An arginine stands among the aromatic rings of this site on diphosphoinositol-polyphosphate diphosphatase from Enterobacterales, offering a positive charge close to a broad hydrophobic surface. A 90-residue helical minibinder is modelled across both. All structures and outcomes here are computed, so the effects are plausible predictions that no experiment has checked.

The target's sequence is: MEIKSINDIRYLKFLFIAYFFLLIGCNSRPTDIPVPPENFYQVSEKIYRSGQPTPGEMKWLEAQGIKTIINLREYHSDSDDVKNTQLEAFQVKMNAGRITDEDIIAVLRKINSSSGPVLVHCWHGSDRTGTVIAMYRLIFENWTKEQAITELRKKEYGYHELFFPNIVQYLEEVDISVIKQQVFD

The starting binder's sequence is: MLDGFTPEEKEQAVRLATRANRQVYGKGDEDEIADQLENGQDDPEALIHNAAALFDFLEDAQDEPDVLSPDDFALAQRLYMVLIDALLEL

Structure prediction before any mutation:
Amino acid sequence: MEIKSINDIRYLKFLFIAYFFLLIGCNSRPTDIPVPPENFYQVSEKIYRSGQPTPGEMKWLEAQGIKTIINLREYHSDSDDVKNTQLEAFQVKMNAGRITDEDIIAVLRKINSSSGPVLVHCWHGSDRTGTVIAMYRLIFENWTKEQAITELRKKEYGYHELFFPNIVQYLEEVDISVIKQQVFD
Amino acid sequence: MLDGFTPEEKEQAVRLATRANRQVYGKGDEDEIADQLENGQDDPEALIHNAAALFDFLEDAQDEPDVLSPDDFALAQRLYMVLIDALLEL
């Protein structure tokens, strides 16, 4: 995203304050209570999205009938978080600033091979998660790139477009046929 | 714009920002990043680029002391806030 005017900079100042407070606020959340994870939404009958679930939130997800948790974070493993559940934990390490076909294919292959409902998450459930959901729409539901990018940009999901404009660029440039061939081979 | 940092803190802040850039973007030149952090207070693209790298890096390193020590995490947060403050002054 280009900064084109002083009003754009002033708007961004309000967003920066919100970004800072979100980072601090996430550290105080109780870990044992079985409630929905932050930023939790149903995408389809099979796919859900969220921010990082706590161990209590993993129990809540299991109770909703979710079977598989796909973690997109680089350093965090869900293994300890799911150990008191029957959830399968699967990880594909992704970087919001550097989206690759290889990582997308790995996630979509896991979704394709899963027999039950799947939750996809990163830390906020916004950038890497939004990218995966956009690709799910393109590959599994044959949405247009415009439709998938419009969903990515819905305010409730919290995509940090100022920081990661490369995500929209990836979605605009990705070769759908190549991805489908490797996901469905 | 690193006036509140000791010389040792400046060196470590540059290393952390470089690590964040390399992790998040797959590349990052330490000398270029050092110059951006020291002299880039009126360069919104450099400020945003480095702030975004630290934002994503810190989120994934949250509560992972084997990845990033508490002291390094706090220093990276301070650097992030300096970049945000610089953006707010534009």

The arginine is Arg128. At the start, the binder's third helix presents acidic side chains to it and to target Arg73, and nonpolar ones to target Phe163 and Phe164. The fourth helix lies along target Lys13, Phe16 and Phe20, while the first reaches the target's loops around Tyr75 and Gly97. Each design is made from, and compared with, the best so far, called the parent.

The first design, D56S with L88E, is far superior to the starting binder by the score. On the third helix, Ser56 gives up the aspartate's salt bridge to target Arg128 but still touches Phe164. On the fourth, Glu88 trades the leucine's contacts with target Lys13 and Phe16 for a salt bridge to Lys13. The binder shifts, bringing its Leu58 and Phe73 onto target Phe20 and its Gln77 onto target Phe16. The new charge pair or the new seating may be responsible, and neither edit can be credited alone. Both are carried forward.

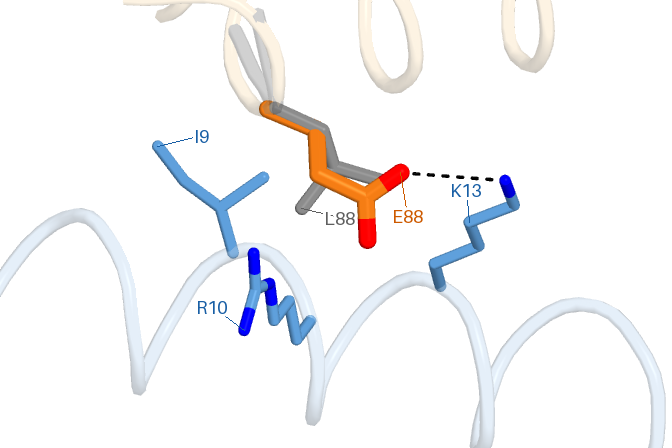
L88E near target Ile9, Arg10 and Lys13, with the old binder laid onto the new pose; the old side chain is gray, the new one orange and the target's residues blue. Dashes in these pictures mark polar contacts in a single prediction; a bond that most other predictions lack is treated as absent in the text.

E59R is far inferior by the score. The parent's Glu59, on the third helix, lies against target Trp123, hydrogen-bonds to His124 and makes a backbone hydrogen bond with Arg73. Target Asp127 is close enough to make a positive charge look attractive, yet the variant cannot be placed reliably. Arginine may be too long, or be repelled by the target's own arginines.

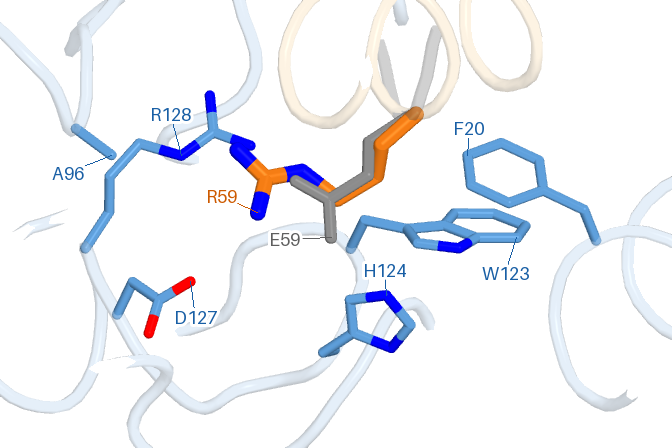
E59R laid onto the parent's pose, among target Trp123, His124, Asp127 and Arg128.

Pairing Y80V with L87W gives a far inferior design. On the fourth helix, Tyr80 touches target Phe16 and Phe163, whereas valine meets only Phe20; position 87 moves from target Ile9 to Leu162. The first helix also loses hydrogen bonds to target Asn95 and Arg98. Removing a ring that spans two phenylalanines is a plausible cost, though the bulky tryptophan may contribute.

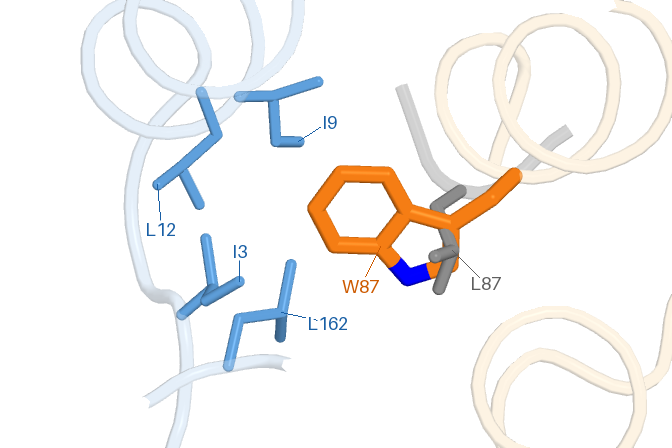
L87W with target Ile3, Ile9, Leu12 and Leu162.

By the score, D60M is far inferior to the parent. Asp60, on the third helix, forms salt bridges with target Arg73 and Arg128 and accepts a hydrogen bond from the backbone of Glu74. Uncharged methionine cannot replace these bonds, and no dependable complex emerges.

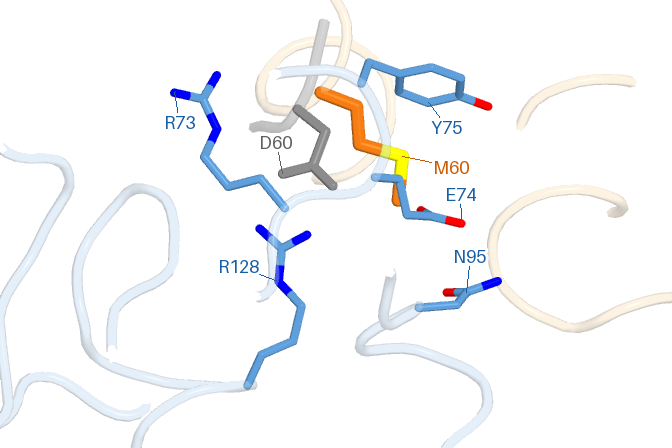
D60M with target Arg73, Glu74, Tyr75 and Arg128.

L90K leaves the score about level. Neither leucine nor lysine at the binder's C-terminus holds a lasting contact with the target, which probably explains the indifference. Binder Phe73 and Met81 lose touch with target Phe20 and Lys13, respectively, at no evident cost. The parent is kept.

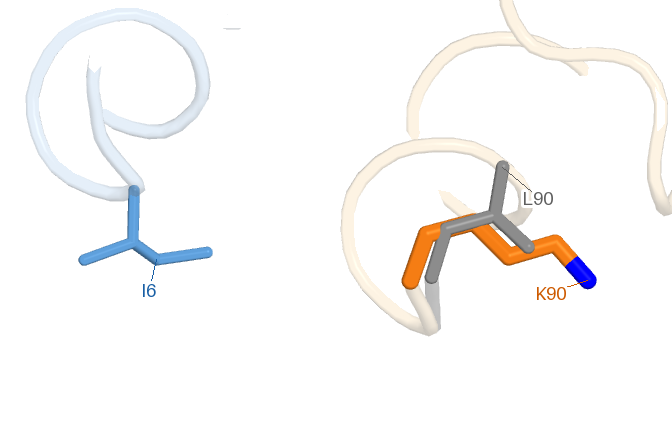
L90K with target Ile6.

With L58F, the design is inferior. Leu58, on the third helix, rests on target Phe20, while the larger ring goes to Phe16 instead. New contacts appear, including a salt bridge from binder Asp63 to target Arg73, but binder Gln23 loses its hydrogen bond to target Asn95 and binder Ala52 leaves target Phe164. The added bulk seems to disturb the fit elsewhere.

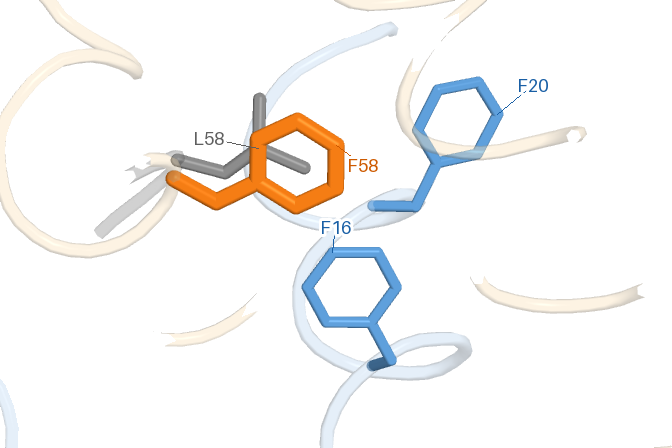
L58F with target Phe16 and Phe20.

A52L with Y80I is far inferior by the score. In the parent, the small Ala52 of the third helix fits against target Phe163 and Phe164, and binder Tyr80 spans target Phe16 and Phe163. The variant has no trustworthy placement. Leucine may crowd the rings, isoleucine may fail to cover them, or both.

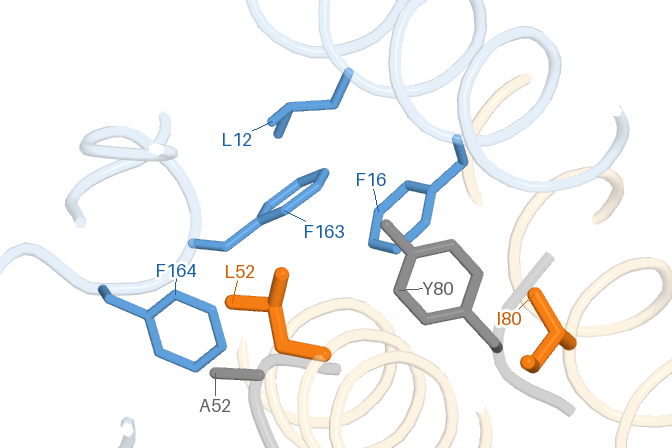
A52L and Y80I with target Leu12, Phe16, Phe163 and Phe164.

The combination of D63E and M81F proves inferior. Binder loop position 63 only grazes target Leu23 with either acid. On the fourth helix, Met81 lies across target Lys13, Phe16 and Ile17, and phenylalanine keeps just the latter two. A flexible chain may follow this surface better than a rigid ring, although the edits are not tested apart.

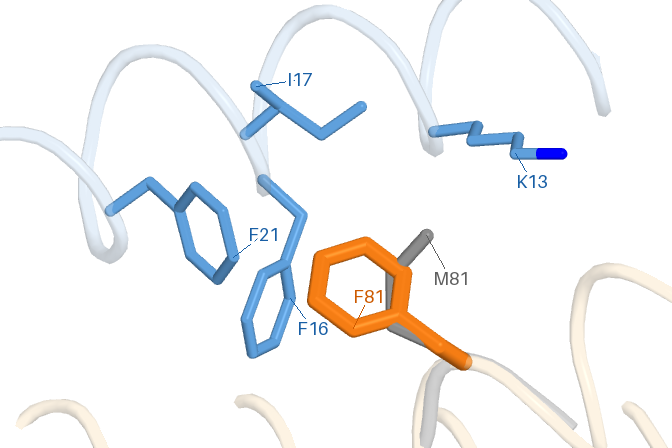
M81F with target Lys13, Phe16, Ile17 and Phe21.

F55R makes the design far inferior. Phe55, on the third helix, nests among target His124, His160 and Phe163, and with arginine there the model finds no convincing arrangement. The likely penalty is losing ring contacts while burying a charge.

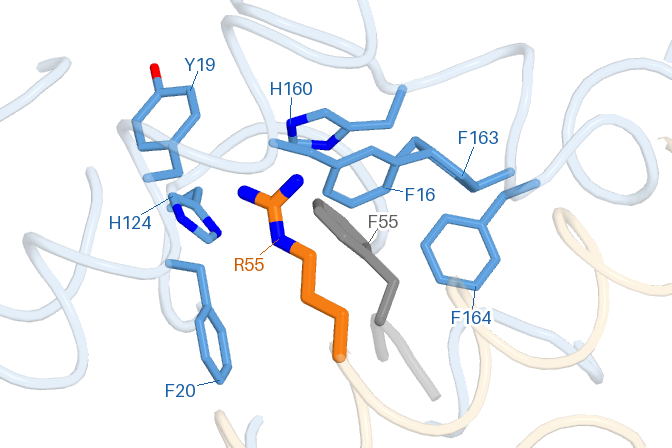
F55R among target Phe16, His124, His160 and Phe163.

The score rates D60Y far inferior. Tyrosine can hydrogen-bond, but it is bulky and lacks the charge with which binder Asp60 pairs with target Arg73 and Arg128. As with methionine, the binder's position becomes uncertain, which points to the missing carboxylate.

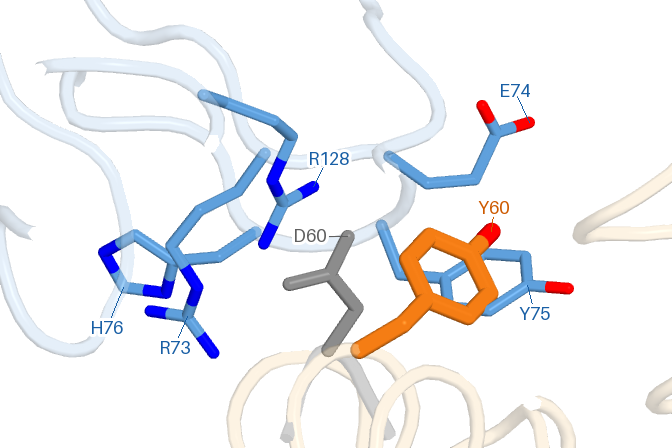
D60Y laid onto the parent's pose, near target Arg73, Glu74, Tyr75 and Arg128.

Together, I48M and D60G are far inferior to the parent. Ile48, on the third helix, only brushes target Leu162 and Phe163, whereas glycine removes the side chain that bridges the target's arginines. No reliable complex is predicted. The other edits at position 60 suggest that this loss is sufficient, leaving the effect of Met48 unknown.

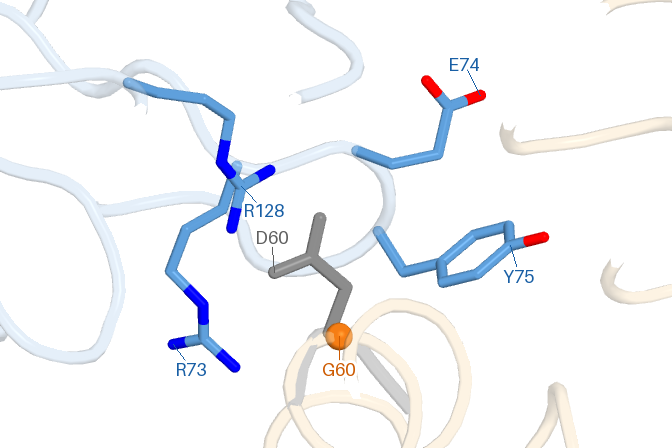
D60G laid onto the parent's pose, near target Arg73, Glu74, Tyr75 and Arg128.

S56Q with D63L is far inferior by the score. Where binder Ser56 touches target Phe164, glutamine instead hydrogen-bonds to Lys13, and binder position 63 loses its faint contact with target Leu23. The binder shifts, parting its Gln23 from hydrogen bonds with target Glu74 and Asn95 and its Leu58 from target Phe20. The new bond apparently does not repay that displacement.

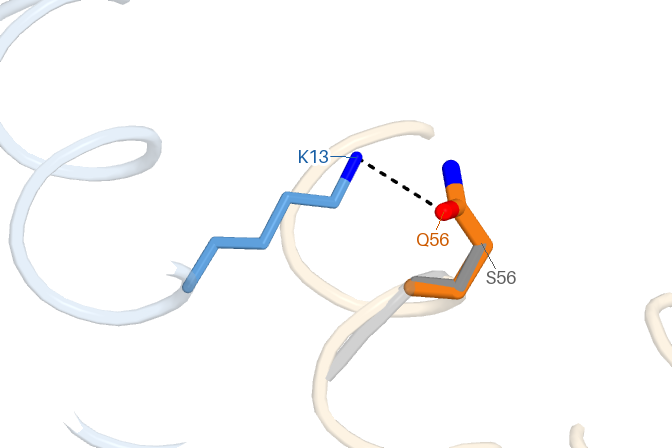
S56Q with target Lys13, the old binder laid onto the new pose.

A design bearing L58I and I84Y comes out far inferior. Binder Ile58 lacks the leucine's contact with target Phe20 and scarcely reaches Tyr19, and binder Phe73 also leaves Phe20. On the fourth helix, Tyr84 touches target Lys13 just as isoleucine does. Uncovering Phe20 may be the cost, but the tyrosine's size cannot be excluded.

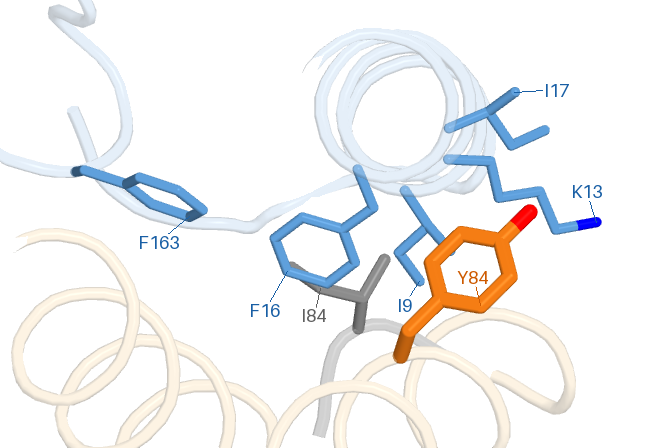
I84Y with target Ile9, Lys13, Phe16 and Ile17.

L58I combined with D60G is far inferior by the score. The edits alter the binder's contact with target Phe20 and remove its Asp60 salt bridges to Arg73 and Arg128, and the model cannot settle on a placement. Since Ile58 still allows a placement in the previous design, glycine is the likelier cause.

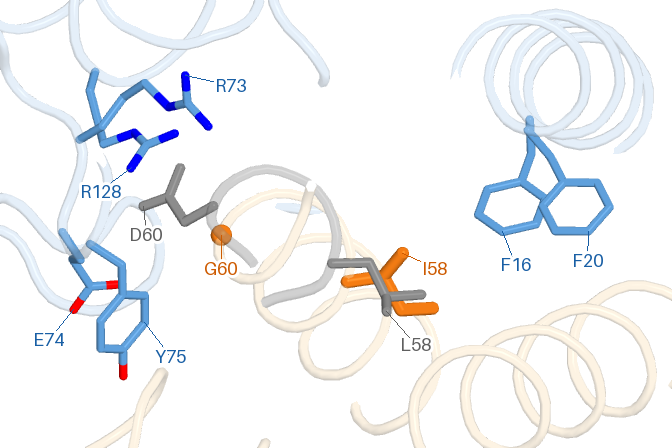
D60G and L58I with target Phe16, Phe20, Arg73 and Arg128.

Y25F is superior by the score. On the first helix, Tyr25 rests on target Gly97 and makes a backbone hydrogen bond with Arg98. Phenylalanine keeps the Gly97 contact, lacks that bond and reaches target Phe164. Without its hydroxyl, the ring probably sits more easily at the edge of the hydrophobic patch. This design becomes the parent.

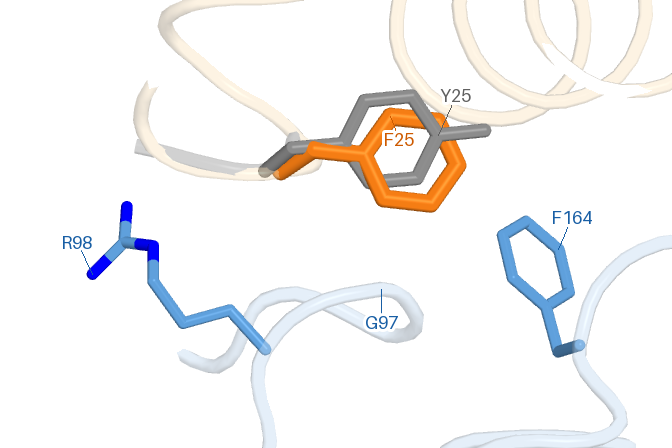
Y25F with target Gly97, Arg98 and Phe164.

Q23W with E45D is inferior to this parent. On the first helix, Gln23 hydrogen-bonds to target Glu74, Tyr75 and Asn95; tryptophan drops the bond to Tyr75. On the third, Asp45 turns a glancing contact with target Met1 into a hydrogen bond to its backbone. Despite some gains elsewhere, binder Phe25 leaves target Phe164 and binder Glu59 loses its backbone bond with target Arg73. The large indole may be displacing its neighbours.

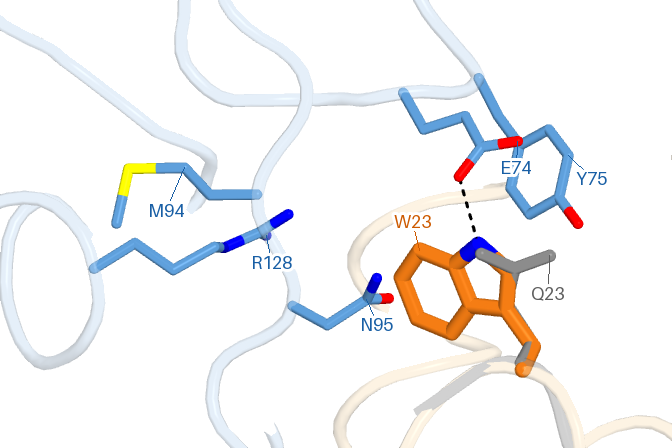
Q23W with target Glu74, Tyr75 and Asn95.

S56D and A61D yield a far inferior design. Binder Asp56 regains the salt bridge to target Arg128, while Asp61, on the third helix, merely skims target Tyr75 as alanine does. Binder Asp60 now sits near the like charge of target Glu74, and binder Gln23 loses its hydrogen bonds to Glu74 and Asn95. This stretch may hold too much negative charge, so an added salt bridge need not improve a design.

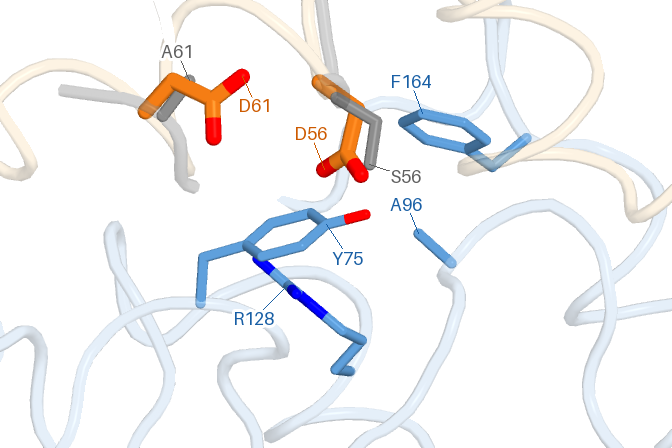
S56D and A61D with target Tyr75, Ala96, Arg128 and Phe164.

A61V is about equal to the parent by the score. Valine makes fuller contact with target Tyr75 than alanine, but binder Asp60 loses touch with that ring. Binder Val24 gains target Phe164, and binder Asp63 pairs with target Arg73. The changes appear to balance, and the edit is not kept.

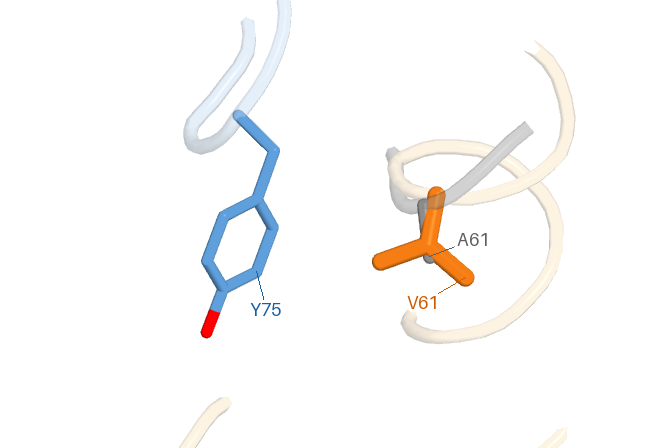
A61V with target Tyr75.

The best design overall carries Y25F, D56S and L88E. It is far superior to the start by the score, and its interface is predicted with confidence.

Its sequence is: MLDGFTPEEKEQAVRLATRANRQVFGKGDEDEIADQLENGQDDPEALIHNAAALFSFLEDAQDEPDVLSPDDFALAQRLYMVLIDALEEL

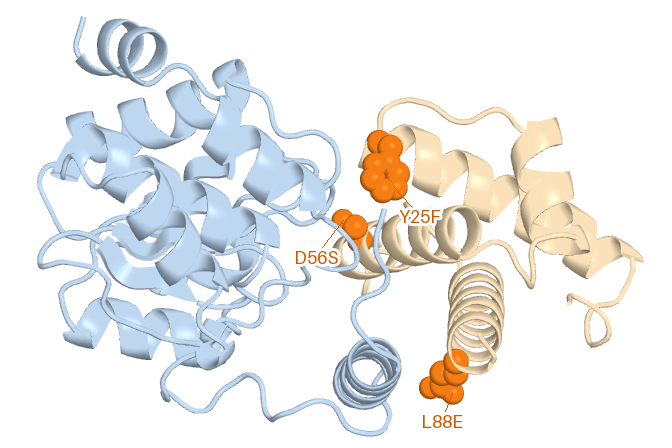
The whole final complex, with the target pale blue, the binder pale orange and the side chains of Y25F, D56S and L88E as orange spheres.

The predictions favor a binder whose third helix supplies three side chains: Asp60 for target Arg73 and Arg128, Glu59 for target His124 and Arg128, and Phe55 for the rings of target His124, His160 and Phe163. Around these, they favor leucine at binder position 58 against target Phe20, and phenylalanine at 25 against target Gly97 and Phe164. Paired edits suggest, less firmly, that the binder benefits from small residues at 52 and 56, a hydrogen-bonding glutamine at 23, an aromatic ring at 80, a flexible methionine at 81 and an acid at 88 facing target Lys13. The predictions disfavor removing the carboxylate at 60, placing arginine at 55 or 59, adding acids at 56 and 61 together, and enlarging side chains where the surfaces already meet.